The surface this binder covered on its target, a bacterial mRNA interferase, consisted of a loop rich in phenylalanine, proline and glycine, the strands beside it and parts of two other loops. All structures and outcomes described here were computed, and none was tested in the lab.

Target sequence: MTRGEIWWADFGLPFGSEPGFRRPVLIVQDDAYTRSRLSTVIVVPLSTNLELENAPGNVFLSRDESGLSKDSVLVVTQLTALDKQRLVEHAGRTTPETGEAVESGIRMVLGMA

Starting design, an 87-residue helical minibinder: NAEEEIAEAKFLEWIDDMFDYLNLTLGGISPEQKQREFQEMMKILKKAMKHPELKKLMKKYPKKIIKILSKYFGPEEIEEFKKLVKQ

A model of the two together, with the target as the first chain:
Amino acid sequence: MTRGEIWWADFGLPFGSEPGFRRPVLIVQDDAYTRSRLSTVIVVPLSTNLELENAPGNVFLSRDESGLSKDSVLVVTQLTALDKQRLVEHAGRTTPETGEAVESGIRMVLGMA
Amino acid sequence: NAEEEIAEAKFLEWIDDMFDYLNLTLGGISPEQKQREFQEMMKILKKAMKHPELKKLMKKYPKKIIKILSKYFGPEEIEEFKKLVKQ
């Protein structure tokens, strides 16, 4: 698990720990933190709802770059922490350019200069 | 009340999870593989019906799930879901 990788994550059922639907996520946490004793990793989920790109800070991600079956949006507005055990399958990685766009989106969503 | 609003928000997020999963997995697969994916999805929905809060929300808003299923599956699959939520 390293920053810039795309993984399938099991978000589980609401109100439980049972397996749910899998969705792709982008790892945005710094690798030193991911290698630490922390049980969690900070991620940005992907969505195939391309209208989500209209929200400032979100980033389009082509299927050619992601290796997924459809174009997606990196939904930076839904930045979240997941238990590392929820990352179940490597899917791909982003380019450095997409990584920079996501970083800019995180700064915007969090109100950072 | 705030607890009910949180439960509905979690349900809607879970519905979005289901939509994205199906959209990413059902393209270009055989009818047999598509039926297998439907049955795997039904296992998840059946487990959700065992949770009282999810059961209540699935019975209250079945059309949200039906709308998604209708994009990928036919009437027989939709009837199987309807039978599930009638339980």

The binder's first helix ran across the site from target Phe15, past Phe21 and Arg23, to Trp8 and Thr48. Its second helix lay against target Gly20 and Phe21, and the start of its third met target Pro14 and Phe15. Each trial mutated the best design so far, called the parent, and was judged against it.

## Trial 1: M18Y

Met18, in the binder's first helix, rested against target Phe21. Changing it to tyrosine was predicted to impair binding severely, and the starting design remained the parent. The variant could not be placed reliably on the target, so there were no new contacts to read. A rigid ring with a polar tip may not have fitted where flexible methionine did.

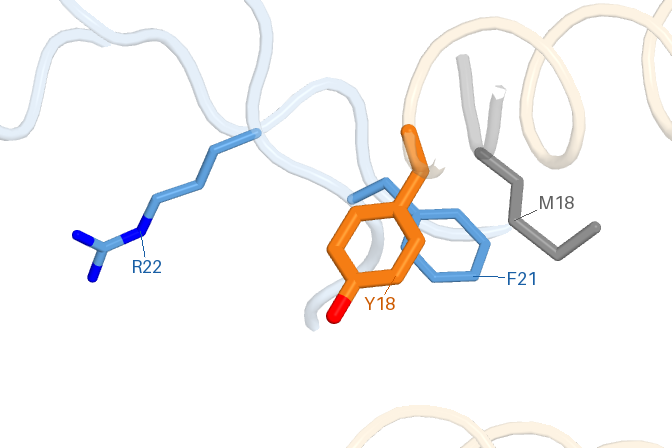
M18Y laid onto the parent's pose near target Phe21 and Arg22, with the old side chain in gray, the new one in orange and target residues in blue. Each close-up shows one of several predicted models, with close polar atoms joined by dashes; the description keeps to bonds found in a majority of the models.

## Trial 2: L24Y

Binder Leu24, near the end of the first helix, touched target Trp8, Pro24 and Thr48, and its backbone hydrogen-bonded to target Ser69. With tyrosine there, predicted affinity increased, and the variant became the parent.

Tyr24 kept those contacts, reached target Leu68 and Lys70, and added a hydrogen bond to target Ser72. The ring probably preserved leucine's nonpolar packing while carrying a hydroxyl out to a polar partner.

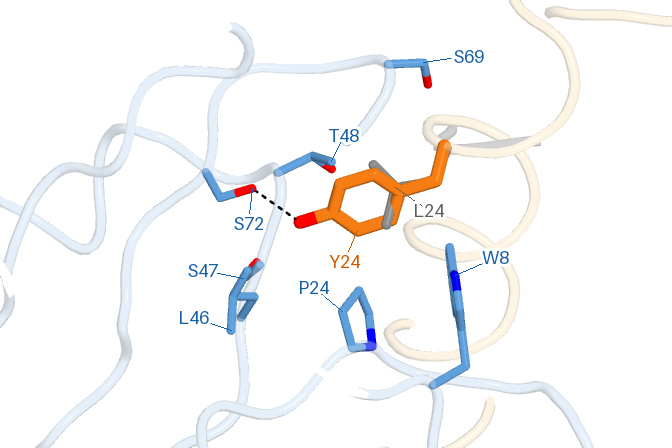
L24Y among target Trp8, Pro24, Leu46, Ser47, Thr48, Ser69 and Ser72.

## Trial 3: A7L

Early in the first helix, binder Ala7 lay against target Phe15. Leucine left predicted affinity about the same and was not kept. It touched only that same phenylalanine, which suggested that the extra carbons found little more to cover.

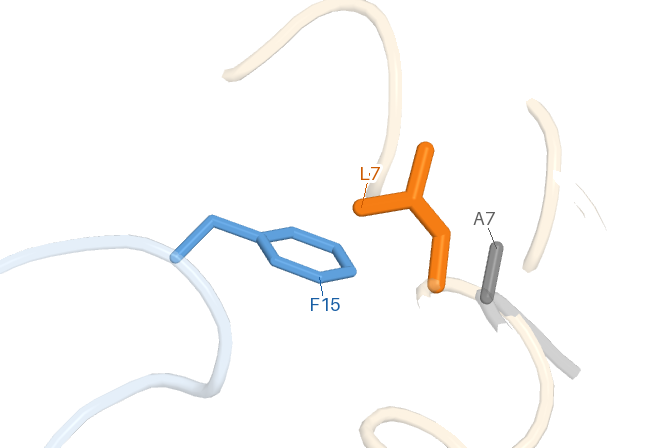
A7L beside target Phe15.

## Trial 4: K47R

Lys47, in the binder's second helix, only grazed target Leu13. Arginine was predicted to improve binding and was carried forward.

Arg47 lay along target Leu13, Glu18 and Pro19 and hydrogen-bonded to the Pro19 backbone. Binder Leu54 also gained contact with target Leu13. Since both side chains are positive, the benefit likely came from arginine's longer reach and its flat guanidinium group, which can pack against a loop while donating hydrogen bonds.

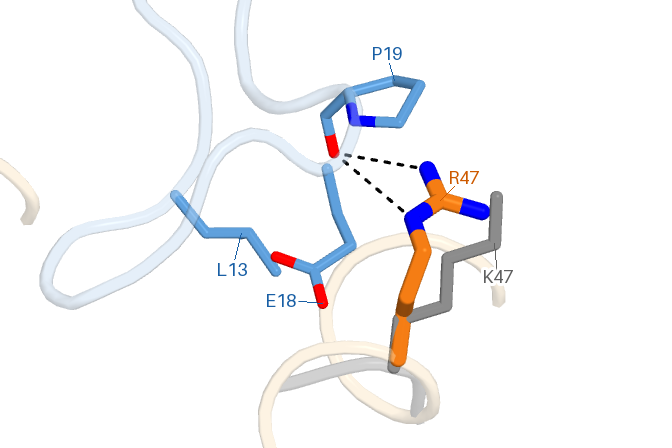
K47R with target Leu13, Glu18 and Pro19.

## Trial 5: D17I

Binder Asp17, in the first helix, formed a salt bridge with target Arg23. Predicted affinity increased when isoleucine replaced it, and this variant took over as the parent.

Ile17 packed against target Phe11, Phe21 and Arg23, while binder Leu54 lost its contact with target Leu13. Covering the aromatic rings was probably worth more than the salt bridge, since charged groups must give up favorable contacts with water in order to pair.

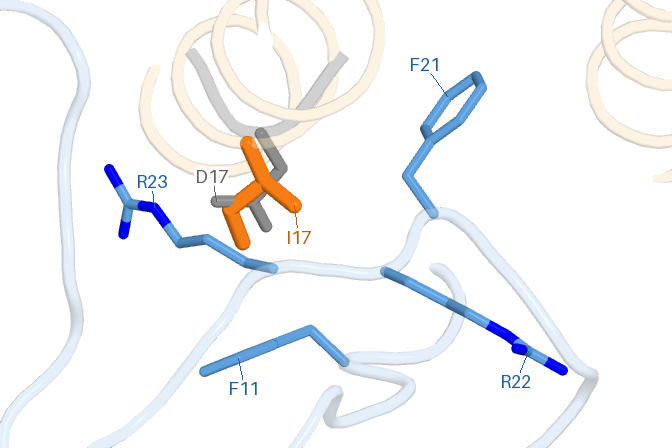
D17I with target Phe11, Phe21, Arg22 and Arg23.

## Trial 6: K46R/E53L

Binder Lys46, in the second helix, had no lasting contact with the target, while Glu53, in the third, leaned on target Phe15. Together the mutations made little difference to predicted binding, and neither was retained.

Arg46 still did not engage the target, and Leu53 met the same phenylalanine. Elsewhere, binder Trp14 gained a hydrogen bond to the backbone of target Gly12, and binder Leu54 touched target Leu13 again. Extra contacts thus did not guarantee a better prediction.

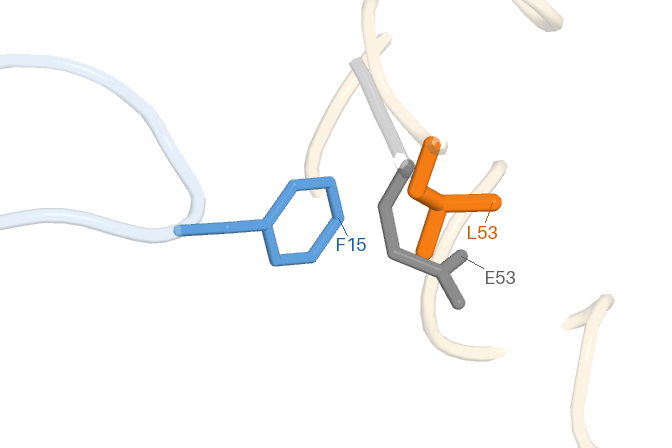
E53L beside target Phe15.

## Trial 7: M41V/P62E

Binder Met41, in the second helix, touched target Phe21, and Pro62, in the binder's third helix, made no consistent target contact. The pair was predicted to improve binding, and both mutations entered the parent.

Val41 stayed on target Phe21, and Glu62 remained off the interface. Binder Trp14 gained the hydrogen bond to the target Gly12 backbone and binder Leu54 regained target Leu13, while binder Glu53 left target Phe15. The same gains had appeared in trial 6 without benefit, so the contacts did not explain the result. Valine may have fitted more neatly, or removing proline may have steadied the helix, but neither mutation was tried alone.

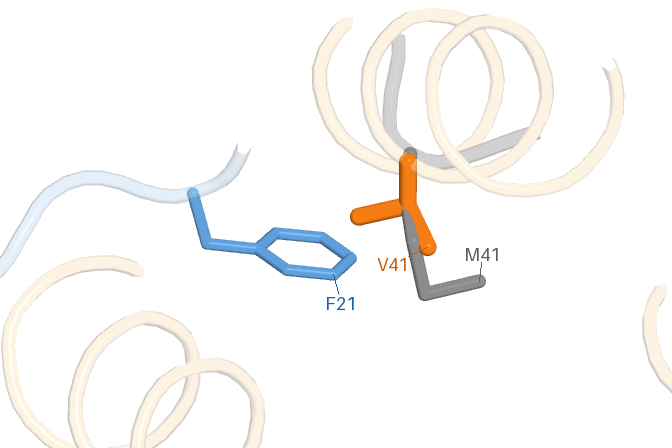
M41V beside target Phe21.

## Trial 8: I44F

Ile44, in the binder's second helix, sat over target Gly20 and Phe21. Predicted affinity decreased sharply with phenylalanine, which was discarded.

Phe44 kept both neighbors and added target Pro19. However, binder Leu45 lost the contact it had with target Phe21 in the parent, and binder Leu54 came off target Leu13. Glycine lets a helix approach closely, and the larger ring plausibly wedged the binder away from the loop.

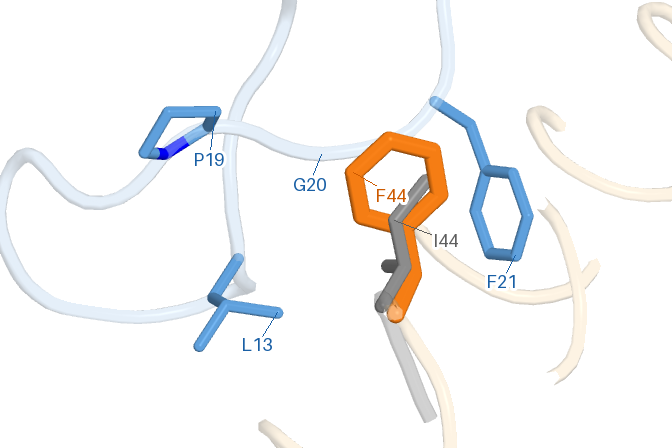
I44F with target Leu13, Pro19, Gly20 and Phe21.

## Trial 9: W14Q

Binder Trp14, in the first helix, packed against target Leu13, Pro14 and Phe21 and hydrogen-bonded to the backbone of target Gly12. Glutamine was predicted to impair binding greatly, so tryptophan stayed.

Gln14 merely brushed target Pro14, Gly20 and Phe21, and the binder shifted on the target. Binder Lys10 and Tyr21 lost target Phe15 and Phe21, respectively, and the salt bridge from binder Asp20 to target Arg23 broke. Glutamine can donate a hydrogen bond too, but it lacks the broad indole surface that apparently held the helix in position.

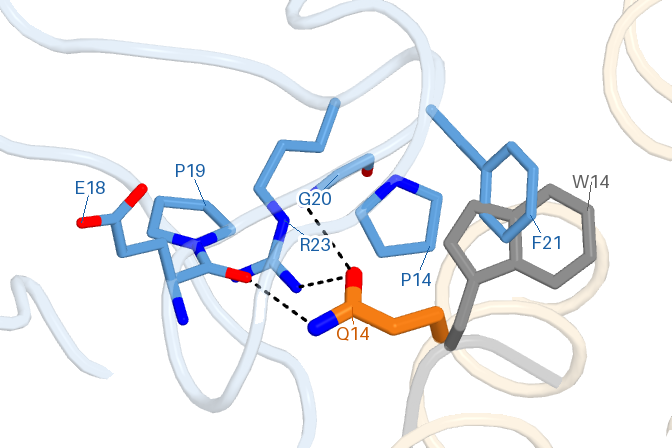
W14Q, with the parent laid onto the variant's pose, near target Pro14, Glu18, Pro19, Gly20, Phe21 and Arg23.

## Trial 10: Y24E

Binder Tyr24 touched target Trp8, Pro24, Thr48, Leu68 and Lys70, with hydrogen bonds to target Ser69 and Ser72. Glutamate brought a large decrease in predicted affinity and was dropped.

No dependable bound arrangement emerged. As both leucine and tyrosine had been accommodated here, the likely problem was putting a charge against a partly nonpolar patch while removing the ring's packing.

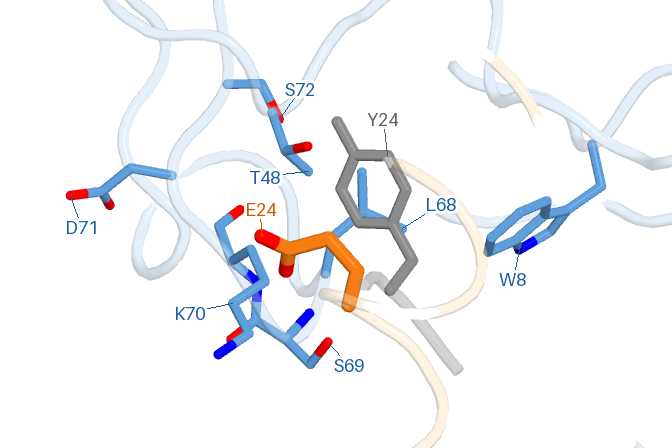
Y24E laid onto the parent's pose near target Trp8, Thr48, Leu68, Ser69, Lys70, Asp71 and Ser72.

## Trial 11: I44V

Binder Ile44, on target Gly20 and Phe21, was shortened by one carbon to valine. Predicted affinity was essentially unchanged, and the parent kept isoleucine. Val44 touched the same residues. Taken with the phenylalanine result, this suggested a close-fitting spot that tolerated a small trim much better than added bulk.

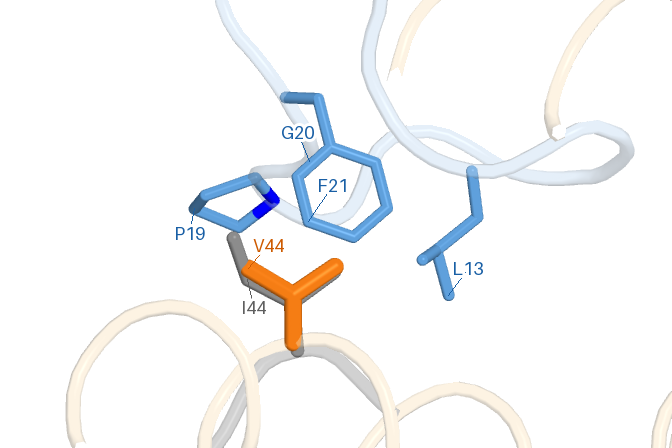
I44V with target Leu13, Pro19, Gly20 and Phe21.

## Trial 12: D20E

Asp20, in the binder's first helix, formed a salt bridge with target Arg23, rested on target Ser47, and hydrogen-bonded to Ser47 and to both the side chain and backbone of target Thr48. Glutamate was predicted to bind about equally well and was not adopted.

Glu20 preserved the hydrogen bonds and still touched target Arg23 and Ser47, though without the salt bridge. The hydrogen bonds may therefore have mattered more than the charge pair, or the new packing made up for its loss.

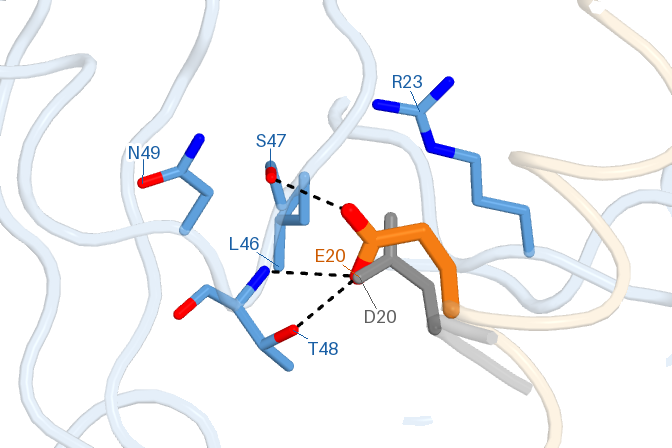
D20E with target Arg23, Leu46, Ser47, Thr48 and Asn49.

## Trial 13: H51N

His51, in the loop between the binder's second and third helices, hydrogen-bonded to target Glu18. Asparagine had no clear effect on predicted binding, so the parent stood. Asn51 lost that bond and only skimmed target Phe15. A hydrogen bond at the rim, where water can readily substitute, probably contributed little.

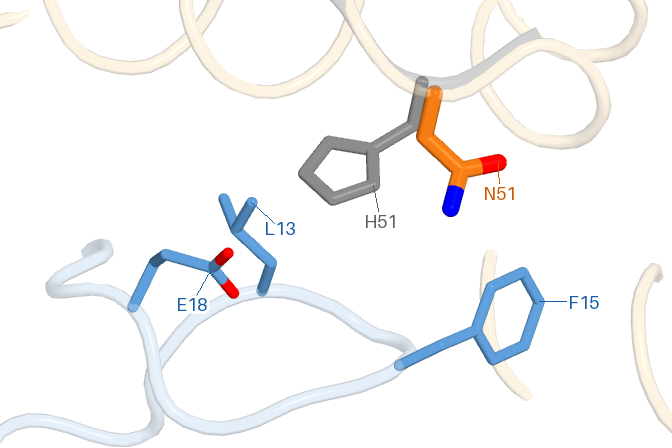
H51N with target Leu13, Phe15 and Glu18.

## Trial 14: I17N

Binder Ile17 lay against target Phe11, Phe21 and Arg23. Swapping it for asparagine was predicted to impair binding, and the mutation was set aside.

Asn17 touched and hydrogen-bonded to target Arg23 but left both phenylalanines, and binder Leu45 lost target Phe21. Aspartate and asparagine had each made a polar link to the arginine and each fared worse than isoleucine, pointing to nonpolar coverage as this position's main job.

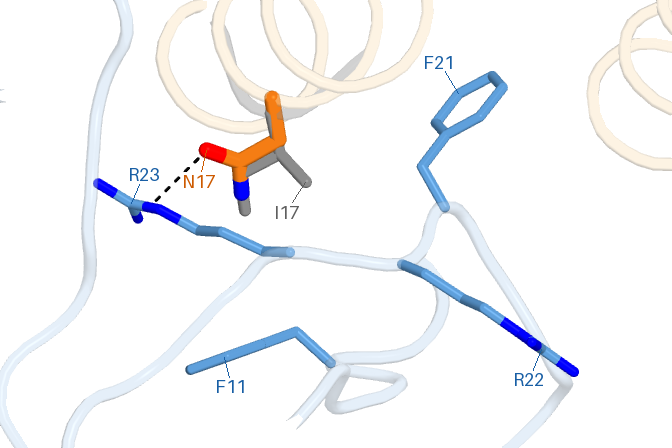
I17N with target Phe11, Phe21, Arg22 and Arg23.

## Trial 15: V41W

Binder Val41 contacted target Phe21 from the second helix. With tryptophan in its place, predicted affinity decreased steeply, and valine was retained. Trp41 still touched that phenylalanine, so the contacts offered no explanation. Perhaps the indole crowded a space that could hold valine or flexible methionine.

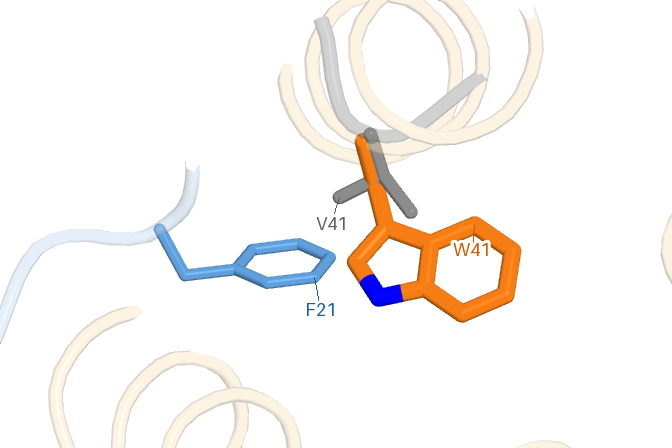
V41W beside target Phe21.

## Trial 16: D20G/Y21L

In the first helix, binder Asp20 made polar links to target Arg23, Ser47 and Thr48, while binder Tyr21 lay against target Phe21 and Arg22. The double mutation was predicted to impair binding severely and was rejected.

The variant had no trustworthy placement on the target. Glycine removed the carboxylate and tends to loosen helices, while leucine removed an aromatic face suited to phenylalanine and arginine. Either change, or both, could have been responsible.

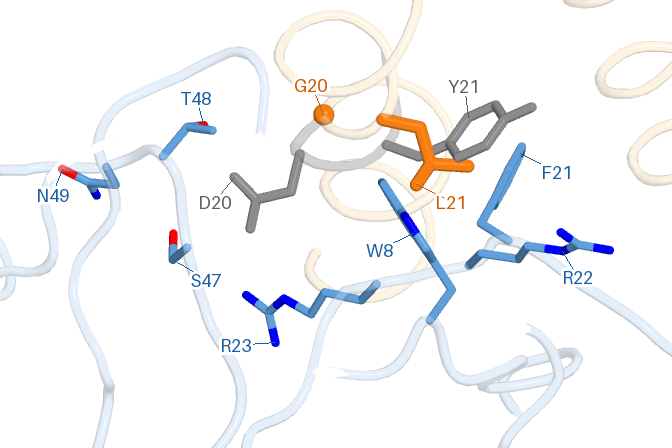
D20G/Y21L laid onto the parent's pose near target Trp8, Phe21, Arg22, Arg23, Ser47, Thr48 and Asn49.

## The best design and what the predictions favored

The best design came from trial 7 and carried D17I/L24Y/M41V/K47R/P62E. It was predicted to bind far better than the starting design, and its interface was modelled with confidence.

Final sequence: NAEEEIAEAKFLEWIDIMFDYLNYTLGGISPEQKQREFQEVMKILKRAMKHPELKKLMKKYEKKIIKILSKYFGPEEIEEFKKLVKQ

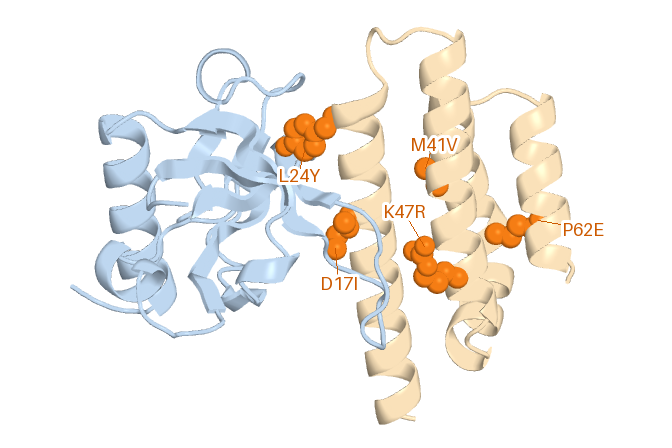
The final complex, with the target in pale blue, the binder in pale orange and side chains that differ from the start as orange spheres.

The predictions favored a close-fitting nonpolar surface around target Phe21 and its loop. On the binder, that meant tryptophan at 14, a hydrophobic residue such as isoleucine at 17, methionine over tyrosine at 18, and compact aliphatic side chains at 41 and 44. They also favored side chains that both packed and hydrogen-bonded: binder Tyr24 by target Trp8 and Ser72, and binder Arg47 along the backbone of target Pro19. An acidic residue at binder position 20 and tyrosine at 21 were worth preserving, although their removal was only tested jointly.

Binder positions 7, 46, 51 and 53 were indifferent to the substitutions tried. What the predictions disfavored was aromatic bulk at 18, 41 or 44, a small polar replacement at 14 or 17, and a negative charge at 24.